The target is a bacterial retroviral aspartyl protease.

Target sequence: MPYIPIRLLNNTRLAERVVLVDTSATVNVMPYPLGVELGFTWNDSKAIIPLGGNVRSLAIPISMTGVIGNLDPTELIFAWAGNNIPPLLLGQLNFFQEFHVCFYQNQNYFEIASK

Starting minibinder sequence: NRFRMSFEESELLPEAFEIALREAKKEIRKKLKLDNFFLNFKDHNYKFKDGKQYLEIEAVVEKDGEVYARLRITQERDLKTGKVEIKIEFI

Predicted starting complex, target first:
Amino acid sequence: MPYIPIRLLNNTRLAERVVLVDTSATVNVMPYPLGVELGFTWNDSKAIIPLGGNVRSLAIPISMTGVIGNLDPTELIFAWAGNNIPPLLLGQLNFFQEFHVCFYQNQNYFEIASK
Amino acid sequence: NRFRMSFEESELLPEAFEIALREAKKEIRKKLKLDNFFLNFKDHNYKFKDGKQYLEIEAVVEKDGEVYARLRITQERDLKTGKVEIKIEFI
């Protein structure tokens, strides 16, 4: 599973993290403490995204700017979890919609480029 | 532009950041006598060269909306032995 560094920006709040690039994940996912650090406020009425198909584990959609290396800053939407169980993930909606990801397994590297 | 990384570099990222976080928090508690704070990583430089992993992080110590300190965390890991050397500097 490829991990990459990412910068996450919400207004004046900035965090540098390691994120898992997960081709099997339907959505980008963010654990609860990181969303708090980036200045988001949890409101149960906004928690509408089932994580892993379990309605008892609902997430809030939050939007922020993500920066990977020297690539252009890109708007990313995360399912913000109400607990610290899921890792920070980049998934199909919307990371793989915004980026090309190529795995060169025989050469032992991968690349990410903006679409 | 393209972002490129080897799978070997990628595999070691989580542990490198975890070590930096853990050791910086120890130093903060020791030197600043703080117990409830956020350590925000603001920038990094990550490089593999000659069998070693280098990580440099700039971070900020925050509590109750106030900045208490700025740090530079410098980490070097020997990939053959697994030995990690780390330096925490208040800047």

All structures and binding outcomes described here are computed predictions, not measurements.

The first mutant carries F7W, N40Y and K42M, and ranks lower than the starting design, which remains the incumbent. In the binder's first helix, W7 keeps the contacts of F7 with target F103, Q105 and N108 to F110, and also reaches target P2. On the second strand, Y40 leaves target E37 for R13, L14 and A15, while M42 loses the hydrogen bond that lysine made to the backbone of target L14. That loss may matter, but no substitution is tested alone.

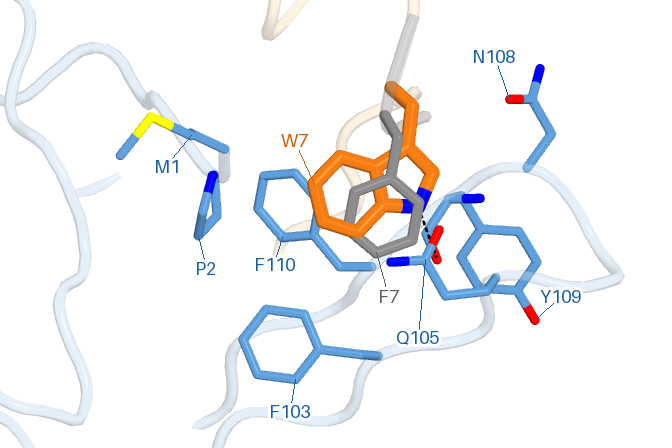
F7W among target F103, Q105, Y109 and F110, with the old side chain gray, the new one orange and target residues blue. Here and below, any dashes link polar atoms that lie close in one sampled model; only those that persist from model to model count as bonds in the text.

With R4K, F7Q and F17L, predicted binding is greatly reduced. In the incumbent, binder R4 forms a salt bridge with target E111, F7 lies against target F103 and F110, and F17 meets target V18. The mutant cannot be placed reliably on the target, possibly because removing two aromatic rings leaves too little nonpolar surface to bury.

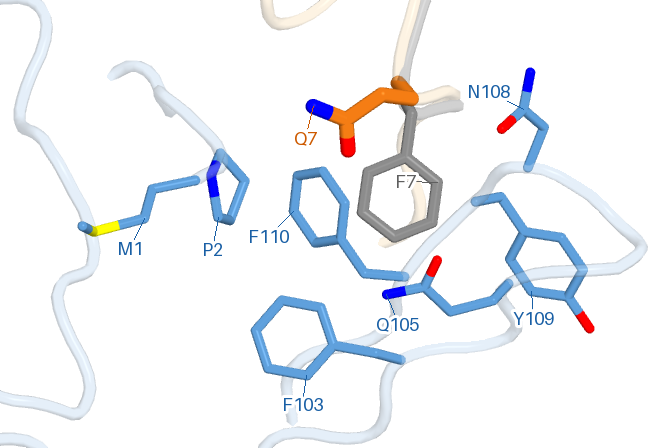
F7Q beside target F103, Q105, N108, Y109 and F110.

F3L alone, on the binder's first strand, is predicted to be very damaging. F3 fits into a hydrophobic patch of target I4, P5, I68, G69, L71 and I112. Leucine preserves the backbone hydrogen bond to target I112 but packs only against I4, suggesting that this design depends on the ring's broader reach.

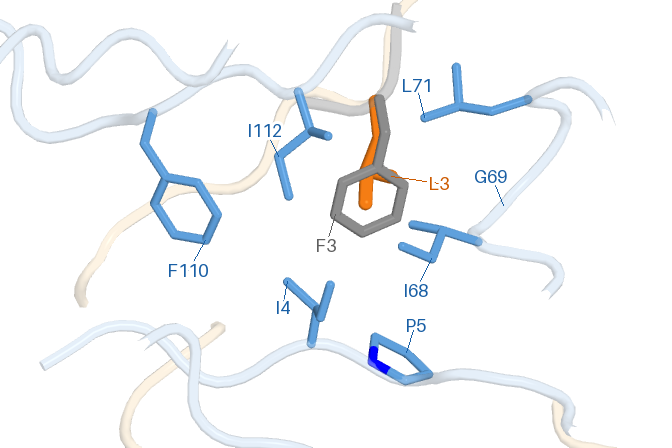
F3L with target I4, P5, I68, L71 and I112.

N1F, at the binder's amino terminus, ranks lower. N1 donates a hydrogen bond to the backbone of target N70, whereas phenylalanine only grazes target L71 and A113, and binder R2 loses contact with A113. The new ring seems to find little to bury itself against.

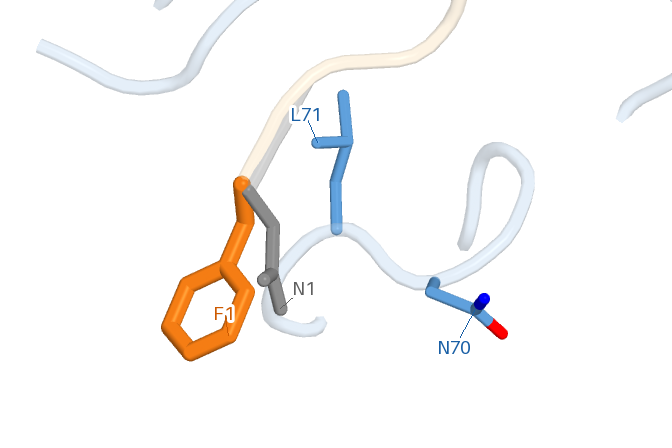
N1F near target N70 and L71.

Combining F3I, F7S and F17V reduces predicted binding sharply. The three original rings cover the target patches around I112, F110 and V18, respectively. No dependable bound structure emerges for the mutant, so it is only an inference that the smaller side chains leave these surfaces underfilled.

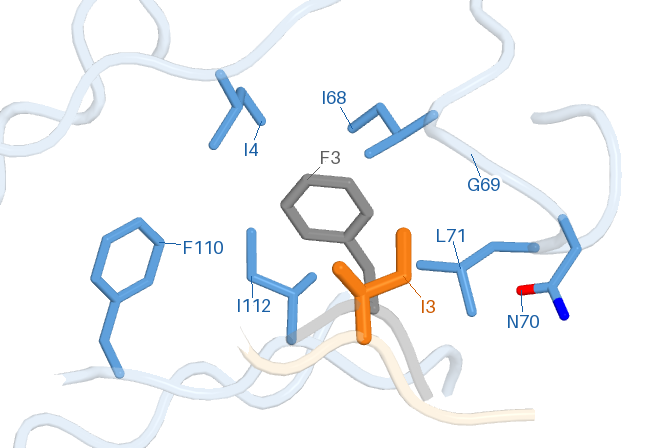
F3I with target I4, I68, L71 and I112.

The mutant with R2N, D43Y and H44F ranks far below the incumbent. Its placement is too uncertain to read new contacts. It removes the charge of binder D43 from beside the likewise negative target E16, but also the groups behind the R2 salt bridge to target E111 and the H44 hydrogen bond to E16. These losses may outweigh any relief of repulsion.

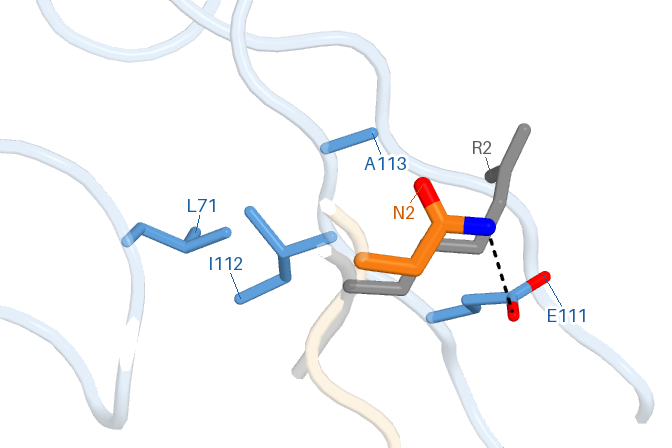
R2N beside target E111, I112 and A113.

R2P, S6T and F38M together improve predicted binding, and this mutant becomes the incumbent. Binder P2 rests against target E111 in place of the arginine's salt bridge, and binder N1 loses its hydrogen bond to target N70. T6, like serine, only skims target N108 to F110. On the second strand, M38 packs against target E37, where F38 had no stable contact. The flexible methionine may fit better, or proline may stiffen the lead-in to the first strand; their effects are not separated.

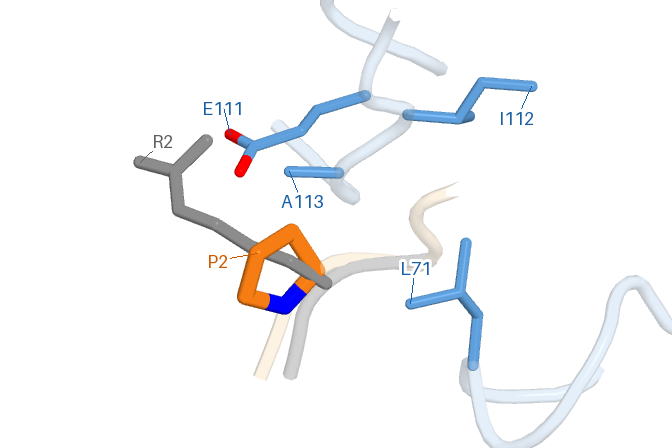
R2P next to target E111, I112 and A113.

A mutant bearing F3L, H44R and Q75I ranks far lower than the new incumbent. Binder F3 had filled its hydrophobic patch and H44 had touched target P5 and E16, while Q75, on the fourth strand, had no lasting contact. The model gives no trustworthy complex, though the earlier single substitution makes F3L a plausible contributor.

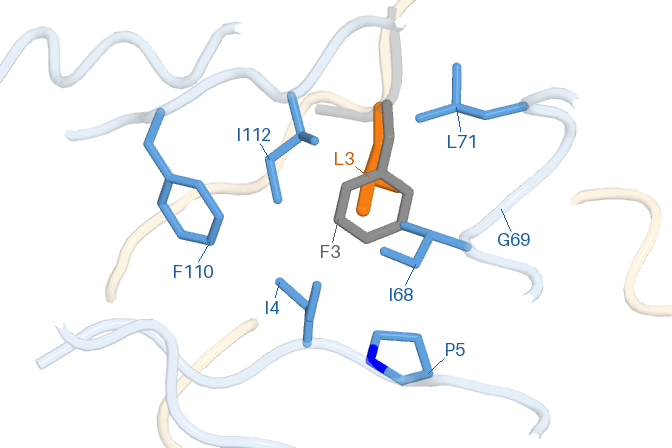
F3L facing target I4, P5, I68, L71 and I112.

L13A, in the first helix, is predicted to be highly damaging. Binder L13 spans target Y3, I4, P5 and V18, and without it the binder has no well-defined position. Alanine's methyl group is probably too short to cover this nonpolar surface.

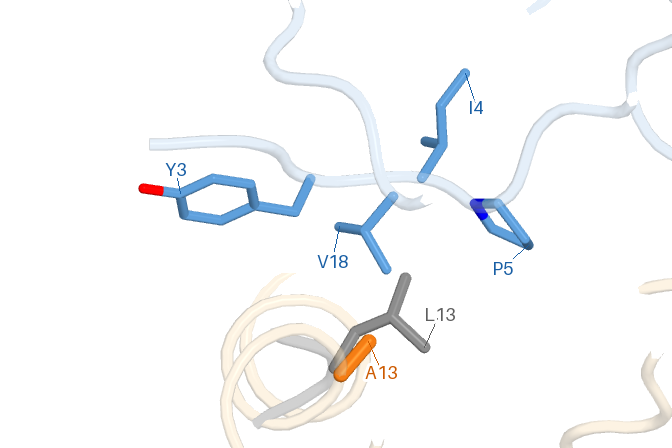
L13A laid onto the earlier design's pose, with target Y3, I4, P5 and V18.

Predicted binding falls steeply with H44R alone. Arginine still touches target P5 but lacks histidine's hydrogen bond to E16. Along the same strand, binder F41 and K42 lose their hydrogen bonds to the backbone of target E16 and L14, and D43 loses the incumbent's salt bridge to target R7. In this setting, the longer side chain appears to unsettle the strand pairing.

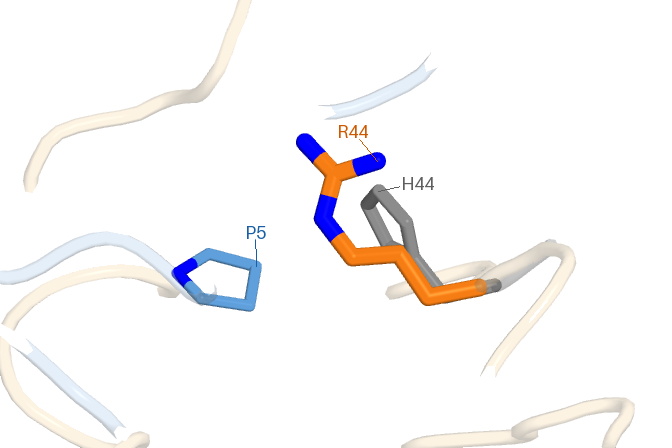
H44R beside target P5, with the old binder laid onto the new pose.

L21D, in the first helix, ranks higher and is carried forward. Neither leucine nor aspartate makes a consistent target contact, but E62 on the binder's third strand gains a salt bridge with target R13. The benefit looks indirect, and the contacts do not show how it arises.

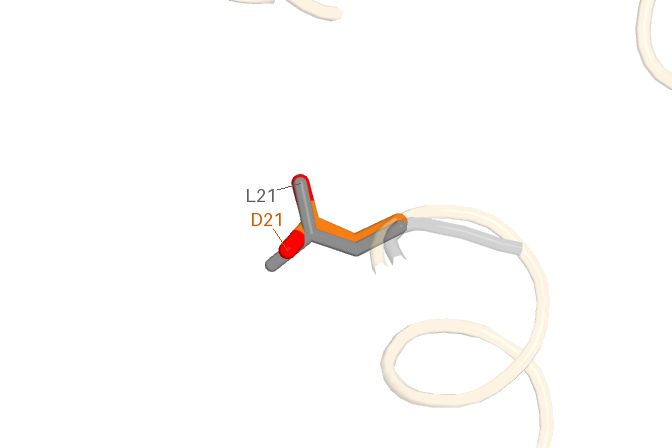
L21D, with no target residue near enough to draw.

Adding P14K, N40Q and H44R is predicted to be advantageous, and all three enter the incumbent. K14 retains the packing against target Y3 and V18, as does Q40 against target E37. This time R44 lies against target P5 and E16 and forms a salt bridge with the latter. Binder S10 and E11 gain hydrogen bonds to the backbone of target M1, although L13 loses target I4. Replacing a helical proline may let the helix settle differently. No substitution can be credited alone, but the effect of R44 evidently depends on the rest of the binder.

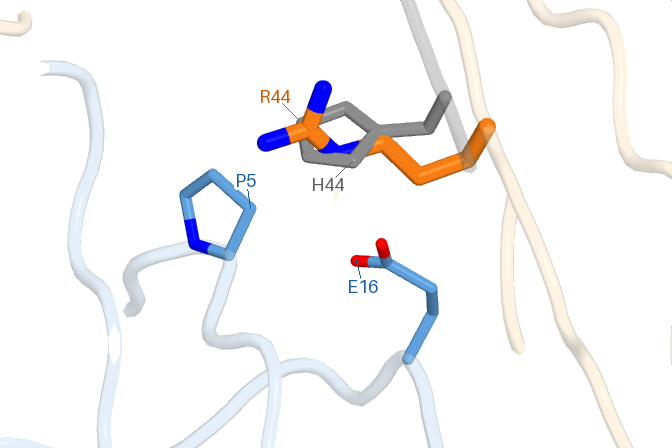
H44R with target P5 and E16.

F3L with A24G and I28V leaves predicted binding essentially unchanged, so the incumbent stays. The two helix positions have no persistent target contact before or after. L3 keeps target I4 and I112 but gives up P5, I68 and L71, while binder M5 gains target I4. That contact, or the interface added since the start, may cushion the loss of the ring.

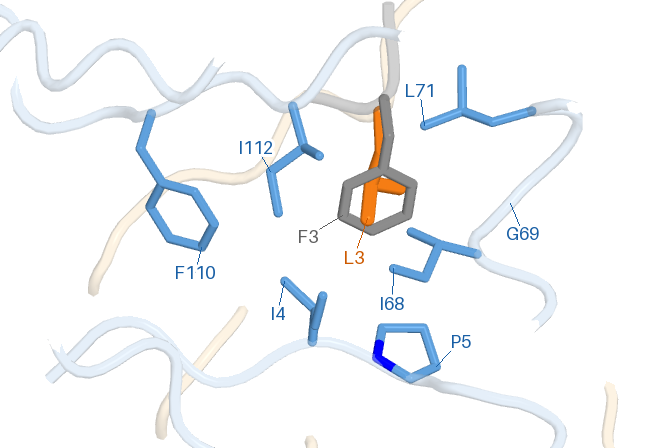
F3L among target I4, P5, I68, L71 and I112.

Alongside E56T and L79I, F3L is again predicted to be tolerated, without displacing the incumbent. Binder positions 56 and 79 form no regular contact with the target. L3 packs only against target I4, just as in the single mutant, but M5 again reaches I4 too, consistent with compensation in this background.

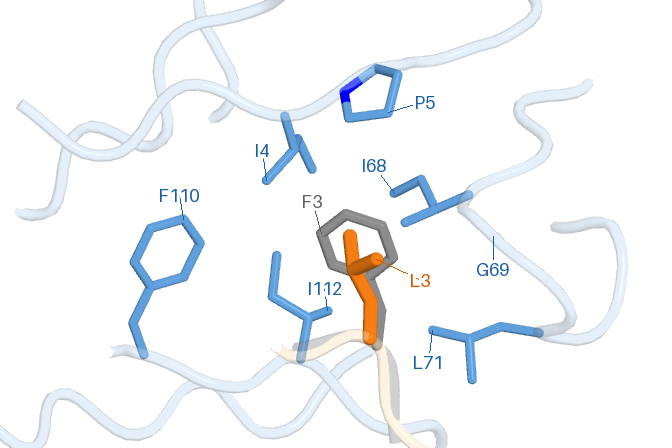
F3L near target I4, P5, I68, L71 and I112.

M5V, F41L and D43F produce a mutant that ranks much lower. V5 and L41 keep their backbone hydrogen bonds but lose packing against target P5 and E16, respectively. F43 trades the salt bridge with target R7 for contacts with P5, E16 and R17, and binder F3, K42 and R44 each lose an interaction. The added ring apparently cannot offset losses along both strands.

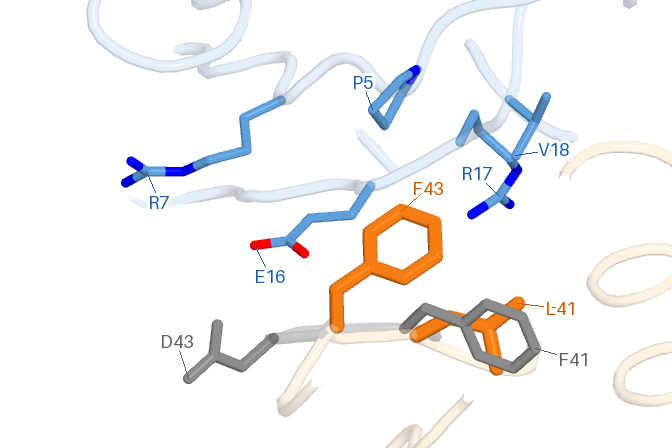
D43F and F41L with target P5, R7, E16, R17 and V18.

Predicted binding is about the same with K47E, which is not retained. This second-strand position engages no target residue steadily with either charge. Binder R44 loses its packing against target P5, at no evident cost.

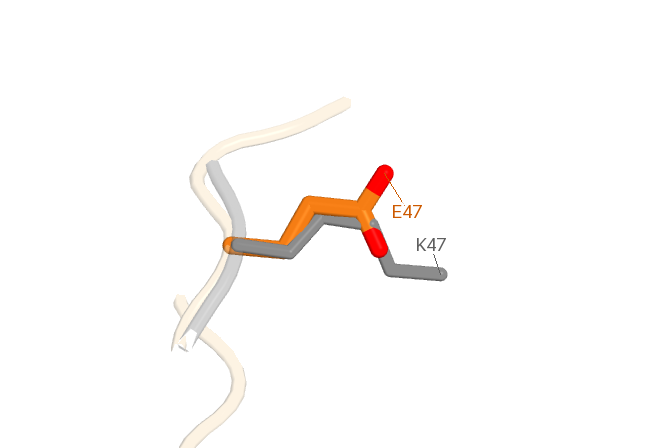
K47E, with no target residue within drawing distance.

E76V, on the fourth strand, ranks level with the incumbent and is not adopted. Neither side chain holds a contact with the target, which probably explains why removing the charge matters little.

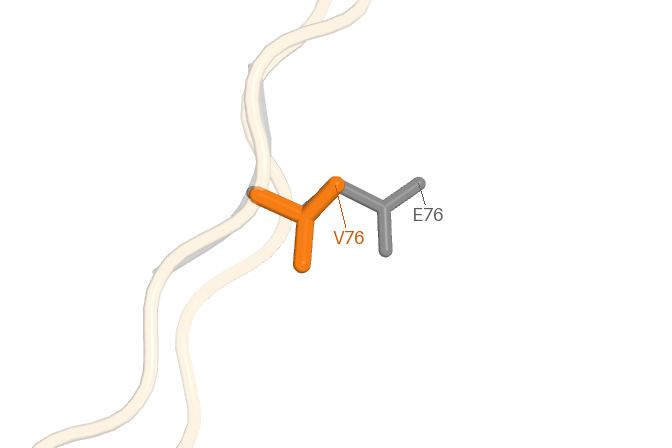
E76V, with no target residue close enough to show.

The best design overall carries R2P, S6T, P14K, L21D, F38M, N40Q and H44R. It ranks far higher than the start, and its interface is predicted with confidence.

Final sequence: NPFRMTFEESELLKEAFEIADREAKKEIRKKLKLDNFMLQFKDRNYKFKDGKQYLEIEAVVEKDGEVYARLRITQERDLKTGKVEIKIEFI

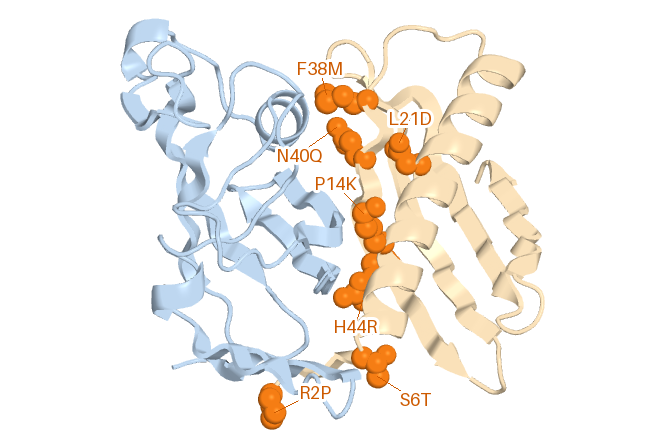
The final complex, with the target pale blue, the binder pale orange and side chains that differ from the start as orange spheres.

The predictions favor a binder that pairs its backbone with two target strands: binder positions 3, 5 and 7 with target I112, F110 and N108, and position 41 with target E16. Large nonpolar side chains surround these bonds. The clearest case is binder L13, while support for M5, F7, F17 and F41 comes from combined substitutions. Phenylalanine is the safer choice at position 3, with leucine tolerated only in later backgrounds.

Around this core, the favored design matches charges, setting binder D43 against target R7, E62 against target R13 and R44 against target E16. Position 44 appears to need a polar side chain that reaches E16, which arginine does in the design that also has K14, D21 and Q40. Binder M38 and Q40 rest on target E37, while binder S10, E11 and K42 hydrogen-bond to the target backbone. The predictions argue against truncating L13, removing several aromatic rings at once, placing phenylalanine at position 1 or disturbing the second strand's hydrogen bonds.